Student: The surface this antibody Fv covers is a patchwork of loops, helices and strands on a bacterial peptidase M15A C-terminal domain-containing protein.

The target reads: MDIINDIELTEYFSLREFECPCCRRVMLSPDLLARLNHLRMVINKPIYINSGYRCPEENHRVGGVPGSYHLQGMAVDIHVKDFLLFDLLLFAQEIGFNGIGYYEKRNFLHLDIRPGQKRVWKGSKLIGY

The starting design reads: VH: EVQLVQSGAEVKKPGESLKISCKGSGYNFNDYYVGWVRQMPGKGLEWMGDIDPQYSLTTYSEKFKVQVTISADKSISTAYLQWSSLKASDTAMYYCARLMQEGPDYWLPVFEYWGQGTLVTVSS VL: DIVMTQTPLSLSVTPGQPASISCRSSQSLENRDEDDLLHWYLQKPGQSPQLLIYKASERFSGVPDRFSGSGSGTDFTLKISRVEAEDVGVYYCSQGTNGLITFGQGTKVEIK

Co-folded model of the target and the binder:
Amino acid sequence: MDIINDIELTEYFSLREFECPCCRRVMLSPDLLARLNHLRMVINKPIYINSGYRCPEENHRVGGVPGSYHLQGMAVDIHVKDFLLFDLLLFAQEIGFNGIGYYEKRNFLHLDIRPGQKRVWKGSKLIGY
Amino acid sequence: EVQLVQSGAEVKKPGESLKISCKGSGYNFNDYYVGWVRQMPGKGLEWMGDIDPQYSLTTYSEKFKVQVTISADKSISTAYLQWSSLKASDTAMYYCARLMQEGPDYWLPVFEYWGQGTLVTVSS
Amino acid sequence: DIVMTQTPLSLSVTPGQPASISCRSSQSLENRDEDDLLHWYLQKPGQSPQLLIYKASERFSGVPDRFSGSGSGTDFTLKISRVEAEDVGVYYCSQGTNGLITFGQGTKVEIK
Repeated sequence: MDIINDIELTEYFSLREFECPCCRRVMLSPDLLARLNHLRMVINKPIYINSGYRCPEENHRVGGVPGSYHLQGMAVDIHVKDFLLFDLLLFAQEIGFNGIGYYEKRNFLHLDIRPGQKRVWKGSKLIGY
Repeated sequence: EVQLVQSGAEVKKPGESLKISCKGSGYNFNDYYVGWVRQMPGKGLEWMGDIDPQYSLTTYSEKFKVQVTISADKSISTAYLQWSSLKASDTAMYYCARLMQEGPDYWLPVFEYWGQGTLVTVSS
Repeated sequence: DIVMTQTPLSLSVTPGQPASISCRSSQSLENRDEDDLLHWYLQKPGQSPQLLIYKASERFSGVPDRFSGSGSGTDFTLKISRVEAEDVGVYYCSQGTNGLITFGQGTKVEIK
């Protein structure tokens, strides 16, 4: 098995966890990683990366919007096993992610470091910040 | 008011090039995919492809990916559909349409607002 | 490619009576959020298509409540509870699973 992006970034994350499944390329903002690492330390439970960097083809395929921050390595979709998603949302807000998408049916959060106004959403509705 | 305004009808001969346009207004053009749909005379609708105008990132239907070029100029809020060499079989109505967004992170493969259409006629 | 099959292909309706159009897909249309990515459009004579229903059952803004969508997986239905003269035209279903969009062949609705 080829080992690509198998680089330890912190005690909790390797670069491979953030690669695009379509092409295995990866981009990851150091600021995003730092905030995610902080979240991991606070909740003291493993964070599973559903999606990190997305190439344009992958972004379109999975329903990512034009200019998605996943295209720039500035966003990550995550879940935590045996952890109430709403509690995870509250921790993420306290850490200070700039965009937070709450996807209850699929049990994951979108977290990003977008510039400008901070926001939290569920579907098309803004629900916080 | 969201509007998509397309360039006027075209009458062309086989082998000629053509570039038709779709100008969006009443919204932030760069935040939405714009798609192109073909309707041959008396026939149904066919998705041709779409574009992320912010980064000029395109997705094509397999049928159309070698036949047309989709592009955009985000500085003037305009998407384009282009042929390098028209064929008589390209005679059709061509629509642009804006794809729907569901919140700041998610789009849906559904055409929310449509242009008025551009009739392209290719005959000797 | 996911094939979309509409039935009937043509429908004549007495004004005020209900109408029903079926759309079947060759594969399940459920997306990653368990929404069914099945949509309905109306193309009135001489006009561009207009969106009626998205995600199987969500009515688009400004669409009268006499239009309703139902179904899941591979079988979907558009219903018009009381057909009016302005409802004539060709109805299309569409899907966009994995971002690749296909349309049904259309159902022509006429007033008799």

Tutor: Every structure and outcome we discuss is computed, and none comes from an assay. H: and L: mark the binder's heavy and light chains, each numbered sequentially, while unprefixed residues are the target's. Each mutant is compared with the best design so far, the template.

Student: What does H:G103N + H:D105Y do in CDR-H3? H:Gly103 grazes Val65, Gly123 and Ser124. H:Asp105 hydrogen-bonds to Tyr103, His110 and the Val65 backbone.

Tutor: It is predicted to be damaging, so the template stays. Neither new residue can be placed reliably, leaving the cause unclear.

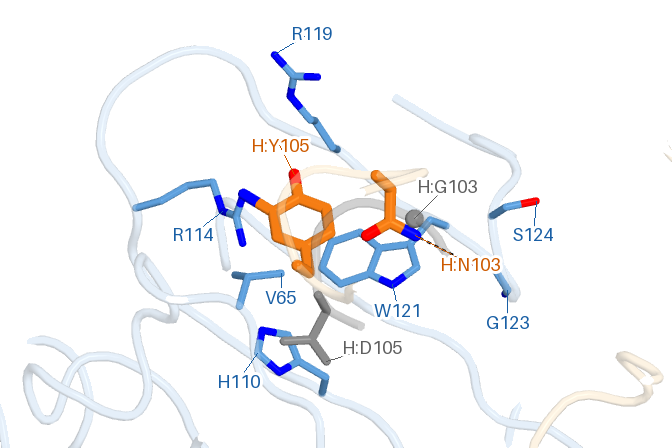
H:G103N + H:D105Y near Val65, His110 and Trp121, with old side chains gray, new ones orange and target residues blue. The close-ups each come from a single predicted structure, whose polar contacts are dashed; the text counts only contacts that most of the models share.

Student: And H:D31L, where the CDR-H1 aspartate only brushes Pro66?

Tutor: Predicted binding is improved, and this becomes the template. Leucine merely skims Pro66 and Gly67, but the binder shifts, bringing H:Tyr55 against Pro56 and H:Leu57 against His60. The benefit may be indirect.

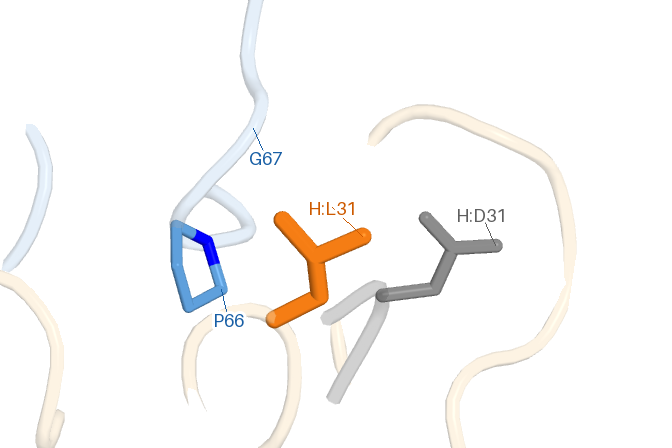
H:D31L beside Pro66 and Gly67.

Student: H:Asp105 now hydrogen-bonds to Tyr103 and rests against His110. What about H:D105E?

Tutor: This mutant is predicted to bind more tightly and is kept. Glutamate forms a salt bridge with Arg114 and hydrogen-bonds to Ser68 and the Val65 and Tyr69 backbones. Its extra methylene probably supplies useful reach, outweighing repulsion from nearby Asp112.

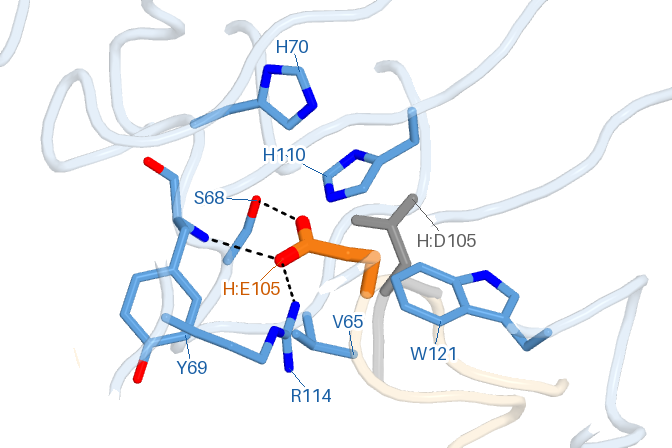
H:D105E with Ser68, Tyr69, His110 and Arg114.

Student: In CDR-H2, H:Asp52 lies against Pro66. How does H:D52W fare?

Tutor: Predicted binding is reduced, so aspartate stays. Tryptophan spreads across Pro56, Asn59, His60, Pro66 and Leu71, but H:Tyr55 loses Leu71 and H:Tyr33 its bond to Gly64. The ring seems to gain contacts at its neighbours' expense.

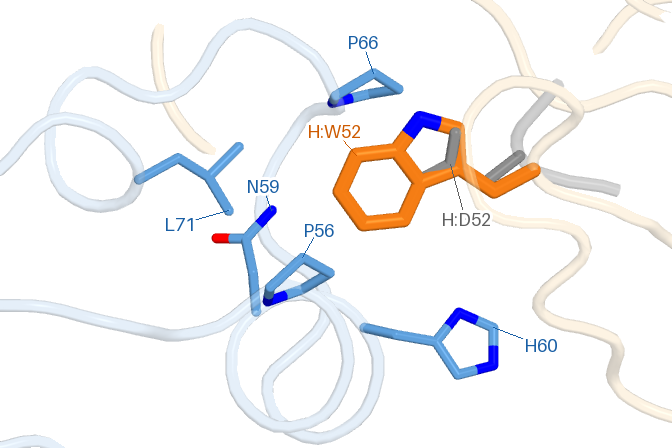
H:D52W among Pro56, His60, Pro66 and Leu71.

Student: H:Glu102 in CDR-H3 touches Gly123 and hydrogen-bonds to the Ser124 backbone. What happens with H:E102I?

Tutor: It is predicted to be severely damaging and is dropped. Isoleucine still touches Ser124, but its side chain cannot hydrogen-bond. H:Trp107 also loses its backbone bond to Gly63, suggesting that a polar anchor here helps position the loop.

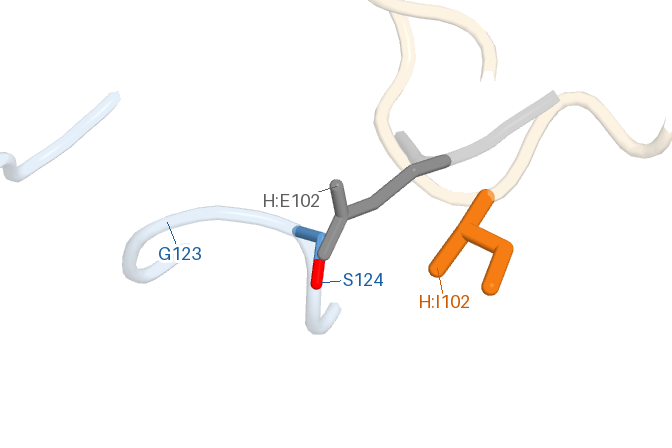
H:E102I beside Gly123 and Ser124.

Student: And H:Y106M? This CDR-H3 tyrosine hydrogen-bonds to Arg54 and contacts Gly63, Gly64 and Tyr103.

Tutor: Predicted binding is essentially unchanged, and the template stands. Methionine retains only Gly63, so the tyrosine's other contacts apparently add little here.

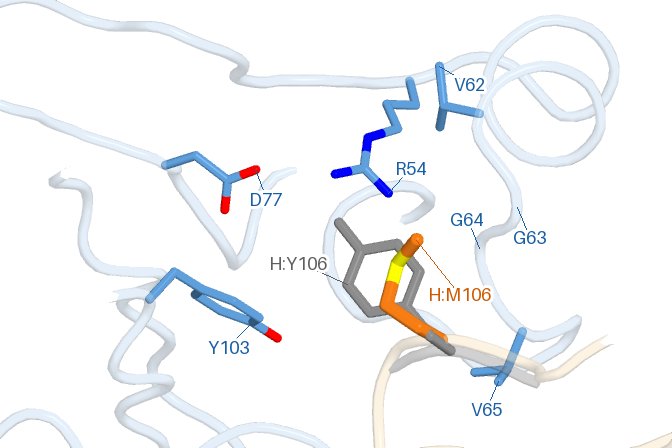
H:Y106M with Arg54, Gly63, Gly64 and Tyr103.

Student: What of H:E102L + H:E105Q, replacing the glutamates that engage Ser124 and Arg114, respectively?

Tutor: That mutant is predicted to bind much more weakly and is discarded. Leucine loses the Ser124 hydrogen bond, while neutral glutamine bonds to Tyr103 and His110 without the salt bridge. Either loss could matter.

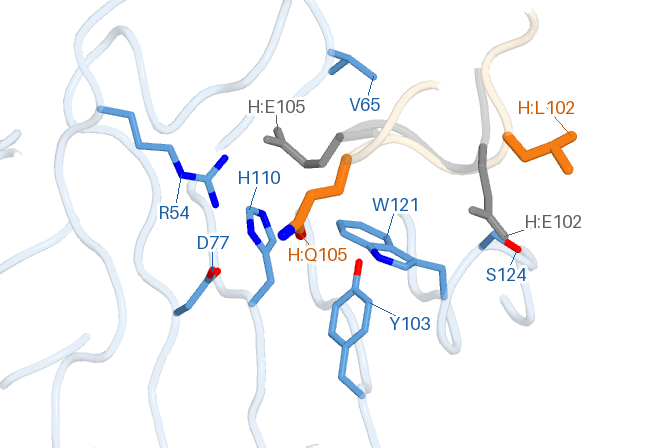
H:E102L + H:E105Q with Tyr103, His110 and Ser124.

Student: And H:E102Q + H:G103N? The glutamate contacts Gly123 and Ser124, which the glycine scarcely reaches.

Tutor: Predicted binding is greatly improved, giving a new template. Glutamine hydrogen-bonds to Ser124, while asparagine bonds to that residue's backbone and leans on Trp121. H:Tyr106 also gains Lys125. Hydrogen bonding may matter more than charge at H:102, though neither mutation can take sole credit.

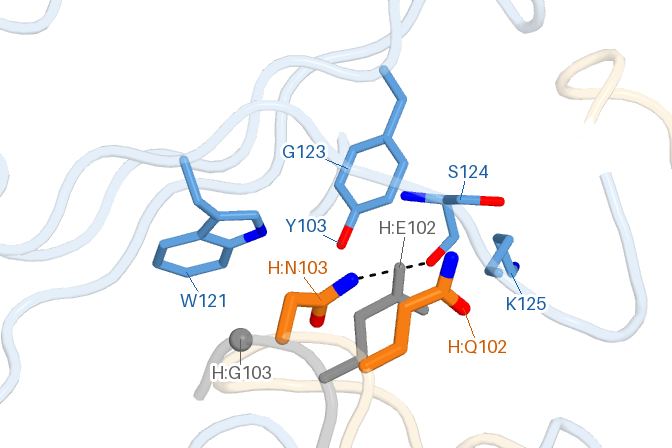
H:E102Q + H:G103N with Trp121, Gly123 and Ser124.

Student: H:Tyr55 in CDR-H2 covers Pro56 and Leu71, and H:Asn103 meets Trp121 and Ser124. What does H:Y55N + H:N103F do?

Tutor: It is predicted to be highly damaging and is not kept. H:Asn55 retains only Pro56, and H:Phe103 trades its predecessor's partners for Arg119. Lost hydrophobic cover and lost hydrogen bonding are both plausible causes.

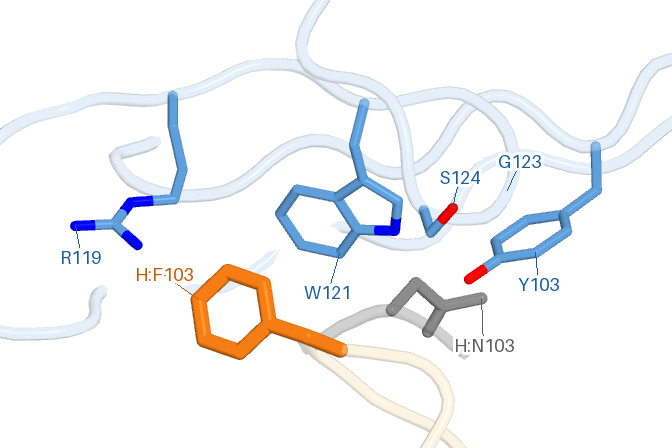
H:N103F with Arg119, Trp121 and Ser124.

Student: How does H:D52W fare on this template, where the aspartate still touches Pro66?

Tutor: Predicted binding is sharply reduced, so it is rejected again. Tryptophan makes the same contacts as before, and H:Tyr55 again loses Leu71, which supports crowding as the explanation.

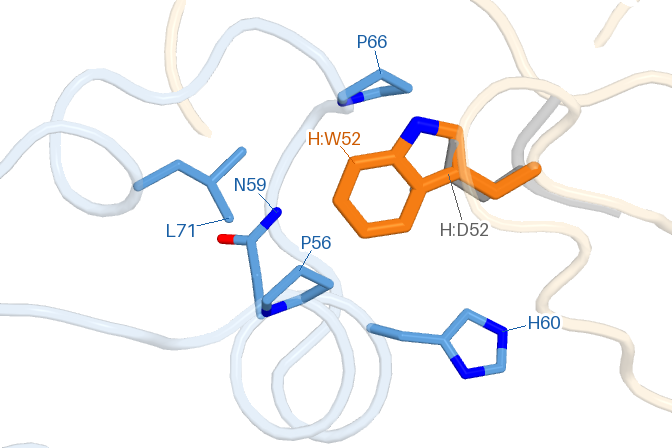
H:D52W with Pro56, Asn59, His60, Pro66 and Leu71.

Student: In CDR-L1, L:Asp35 hydrogen-bonds to Ser124. What about L:D35Y?

Tutor: It is predicted to bind far more weakly, so aspartate remains. Tyrosine finds no stable partner, and CDR-H3 loses hydrogen bonds to Ser124 and Lys125. A bulky ring probably unsettles this polar network.

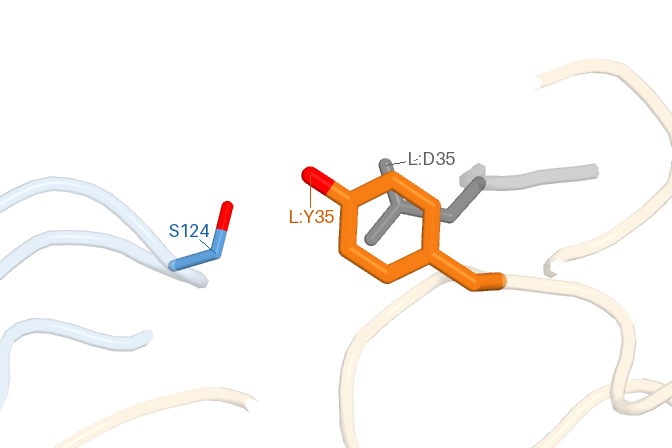
L:D35Y near Ser124.

Student: Consider H:Y106E + H:W107N. The tyrosine hydrogen-bonds to Arg54 and Lys125, and the tryptophan to the Gly63 backbone.

Tutor: The pair is predicted to be advantageous and joins the template. Glutamate hydrogen-bonds to Tyr103 and forms a salt bridge with Arg106. Asparagine bonds to the Gly63 and Gly64 backbones and touches Val65. Charge pairing may help, as may a small amide against accessible glycine backbone, but their shares are unresolved.

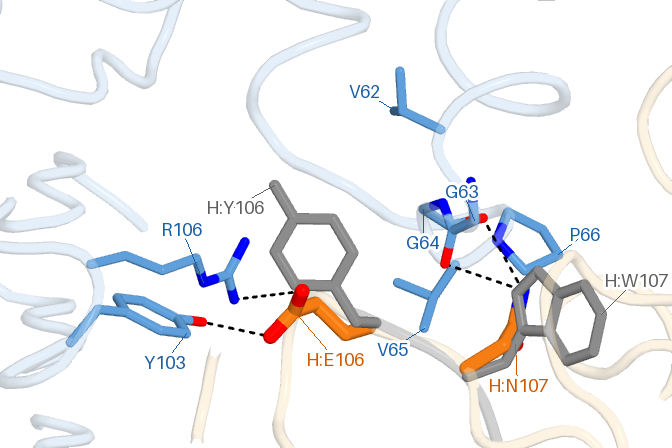
H:Y106E + H:W107N with Gly63, Gly64, Tyr103 and Arg106.

Student: And H:P104W + H:E106T? The proline sits against Arg119, Trp121 and Leu126, while the glutamate holds Tyr103 and Arg106.

Tutor: Predicted binding is reduced, and both are dropped. Tryptophan meets the same partners as proline, while threonine hardly reaches the target. The missing salt bridge is a likely cause, though losing proline's rigidity could contribute.

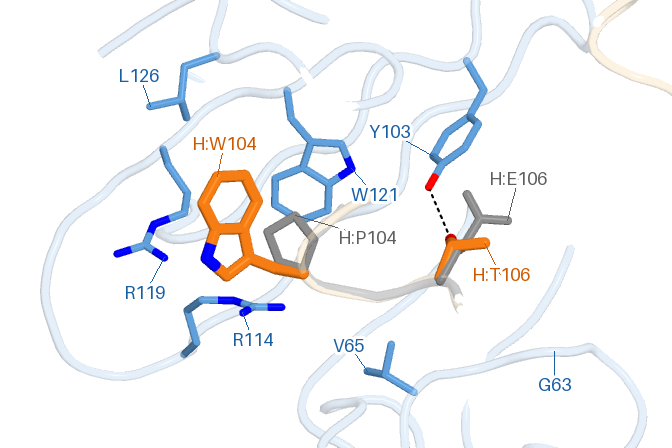
H:P104W + H:E106T with Tyr103, Arg119, Trp121 and Leu126.

Student: H:Thr58 in CDR-H2 just grazes His60. What does H:T58N do?

Tutor: It is predicted to be tolerated, without a gain, so the template stays. Asparagine is equally peripheral, which probably explains why.

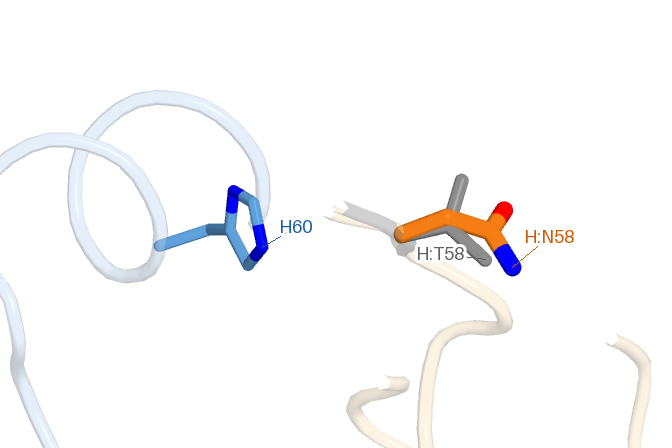
H:T58N near His60.

Student: What about L:R32E, where the CDR-L1 arginine lies against Arg106?

Tutor: Predicted binding is about unchanged, and arginine stays. Glutamate also touches Arg106 but forms no salt bridge, perhaps why reversing the charge brings no benefit.

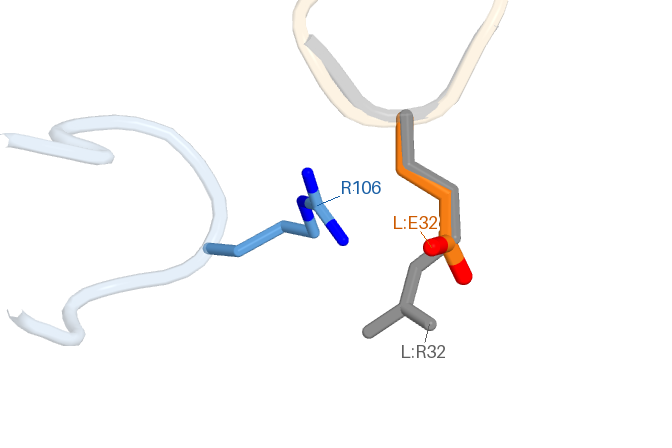
L:R32E beside Arg106.

Student: And H:T59S + L:R32E, changing that Arg106 contact along with a CDR-H2 threonine that hydrogen-bonds to His60?

Tutor: The pair is predicted to be tolerated, but is not adopted. Both contacts persist, with serine presumably supplying the same hydroxyl as threonine.

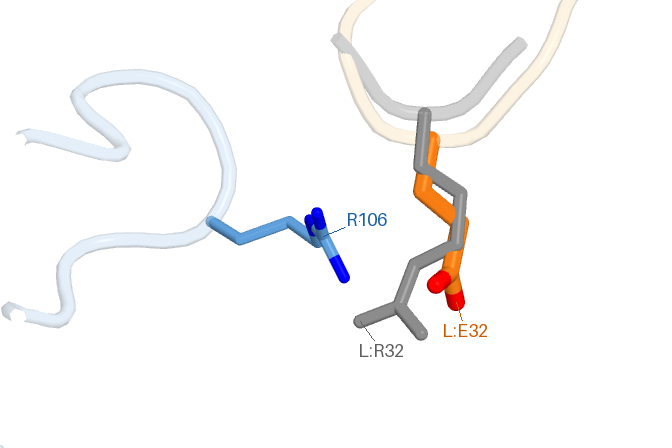
L:R32E in the double mutant, beside Arg106.

Student: H:Leu31 skims Pro66 and Gly67. How does H:L31F fare?

Tutor: Predicted binding is effectively unchanged, so leucine stays. Phenylalanine settles against Gly67, apparently too modest a contact to matter.

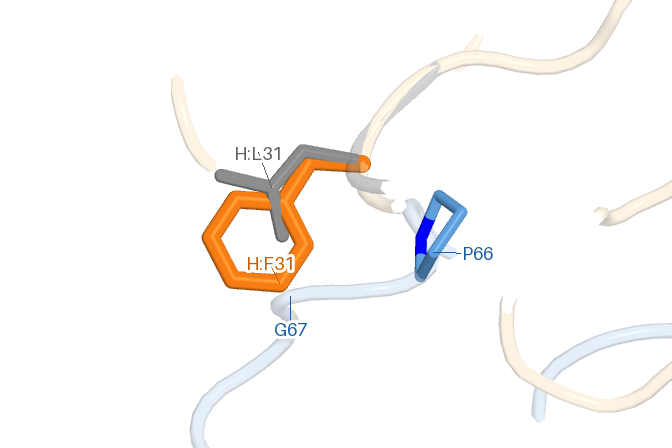
H:L31F beside Pro66 and Gly67.

Student: Which design is best overall?

Tutor: The one carrying H:D31L + H:E102Q + H:G103N + H:D105E + H:Y106E + H:W107N. It is predicted to bind much more tightly than the start, with a confidently modelled interface.

Its sequence is: VH: EVQLVQSGAEVKKPGESLKISCKGSGYNFNLYYVGWVRQMPGKGLEWMGDIDPQYSLTTYSEKFKVQVTISADKSISTAYLQWSSLKASDTAMYYCARLMQQNPEENLPVFEYWGQGTLVTVSS VL: DIVMTQTPLSLSVTPGQPASISCRSSQSLENRDEDDLLHWYLQKPGQSPQLLIYKASERFSGVPDRFSGSGSGTDFTLKISRVEAEDVGVYYCSQGTNGLITFGQGTKVEIK

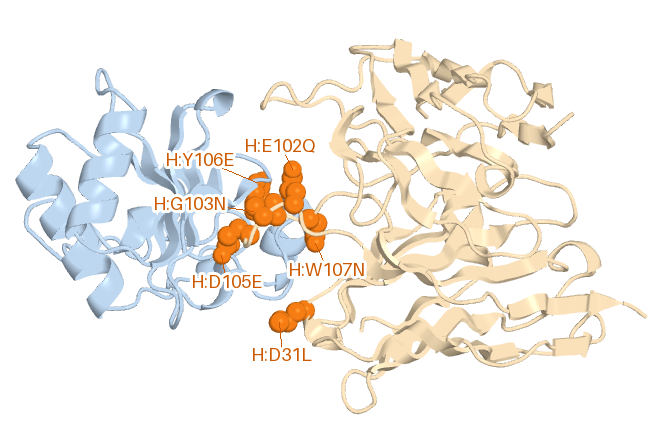
The whole final complex, with the target pale blue, the binder pale orange and side chains that differ from the start as orange spheres.

Student: So what does this target want from a binder?

Tutor: The predictions favor a polar CDR-H3. The clearest case is glutamate at H:105, long enough to reach Arg114. Paired mutations support amides at H:102 and H:103 beside Gly123 and Ser124, glutamate at H:106 facing Arg106, and asparagine at H:107 along Gly63 and Gly64. Around these, H:Pro104 rests on Trp121 and Leu126, H:Tyr55 and H:Leu57 cover the patch around Pro56, and L:Asp33 and L:Glu34 pair with Arg106 and Lys105.

Leucine or phenylalanine suits H:31, and H:58, H:59 and L:32 allow some variation. The predictions disfavor hydrophobic replacements at H:102 and bulky aromatics at H:52 or L:35, where the existing hydrogen bonds and neighbouring contacts appear worth more than a larger side chain.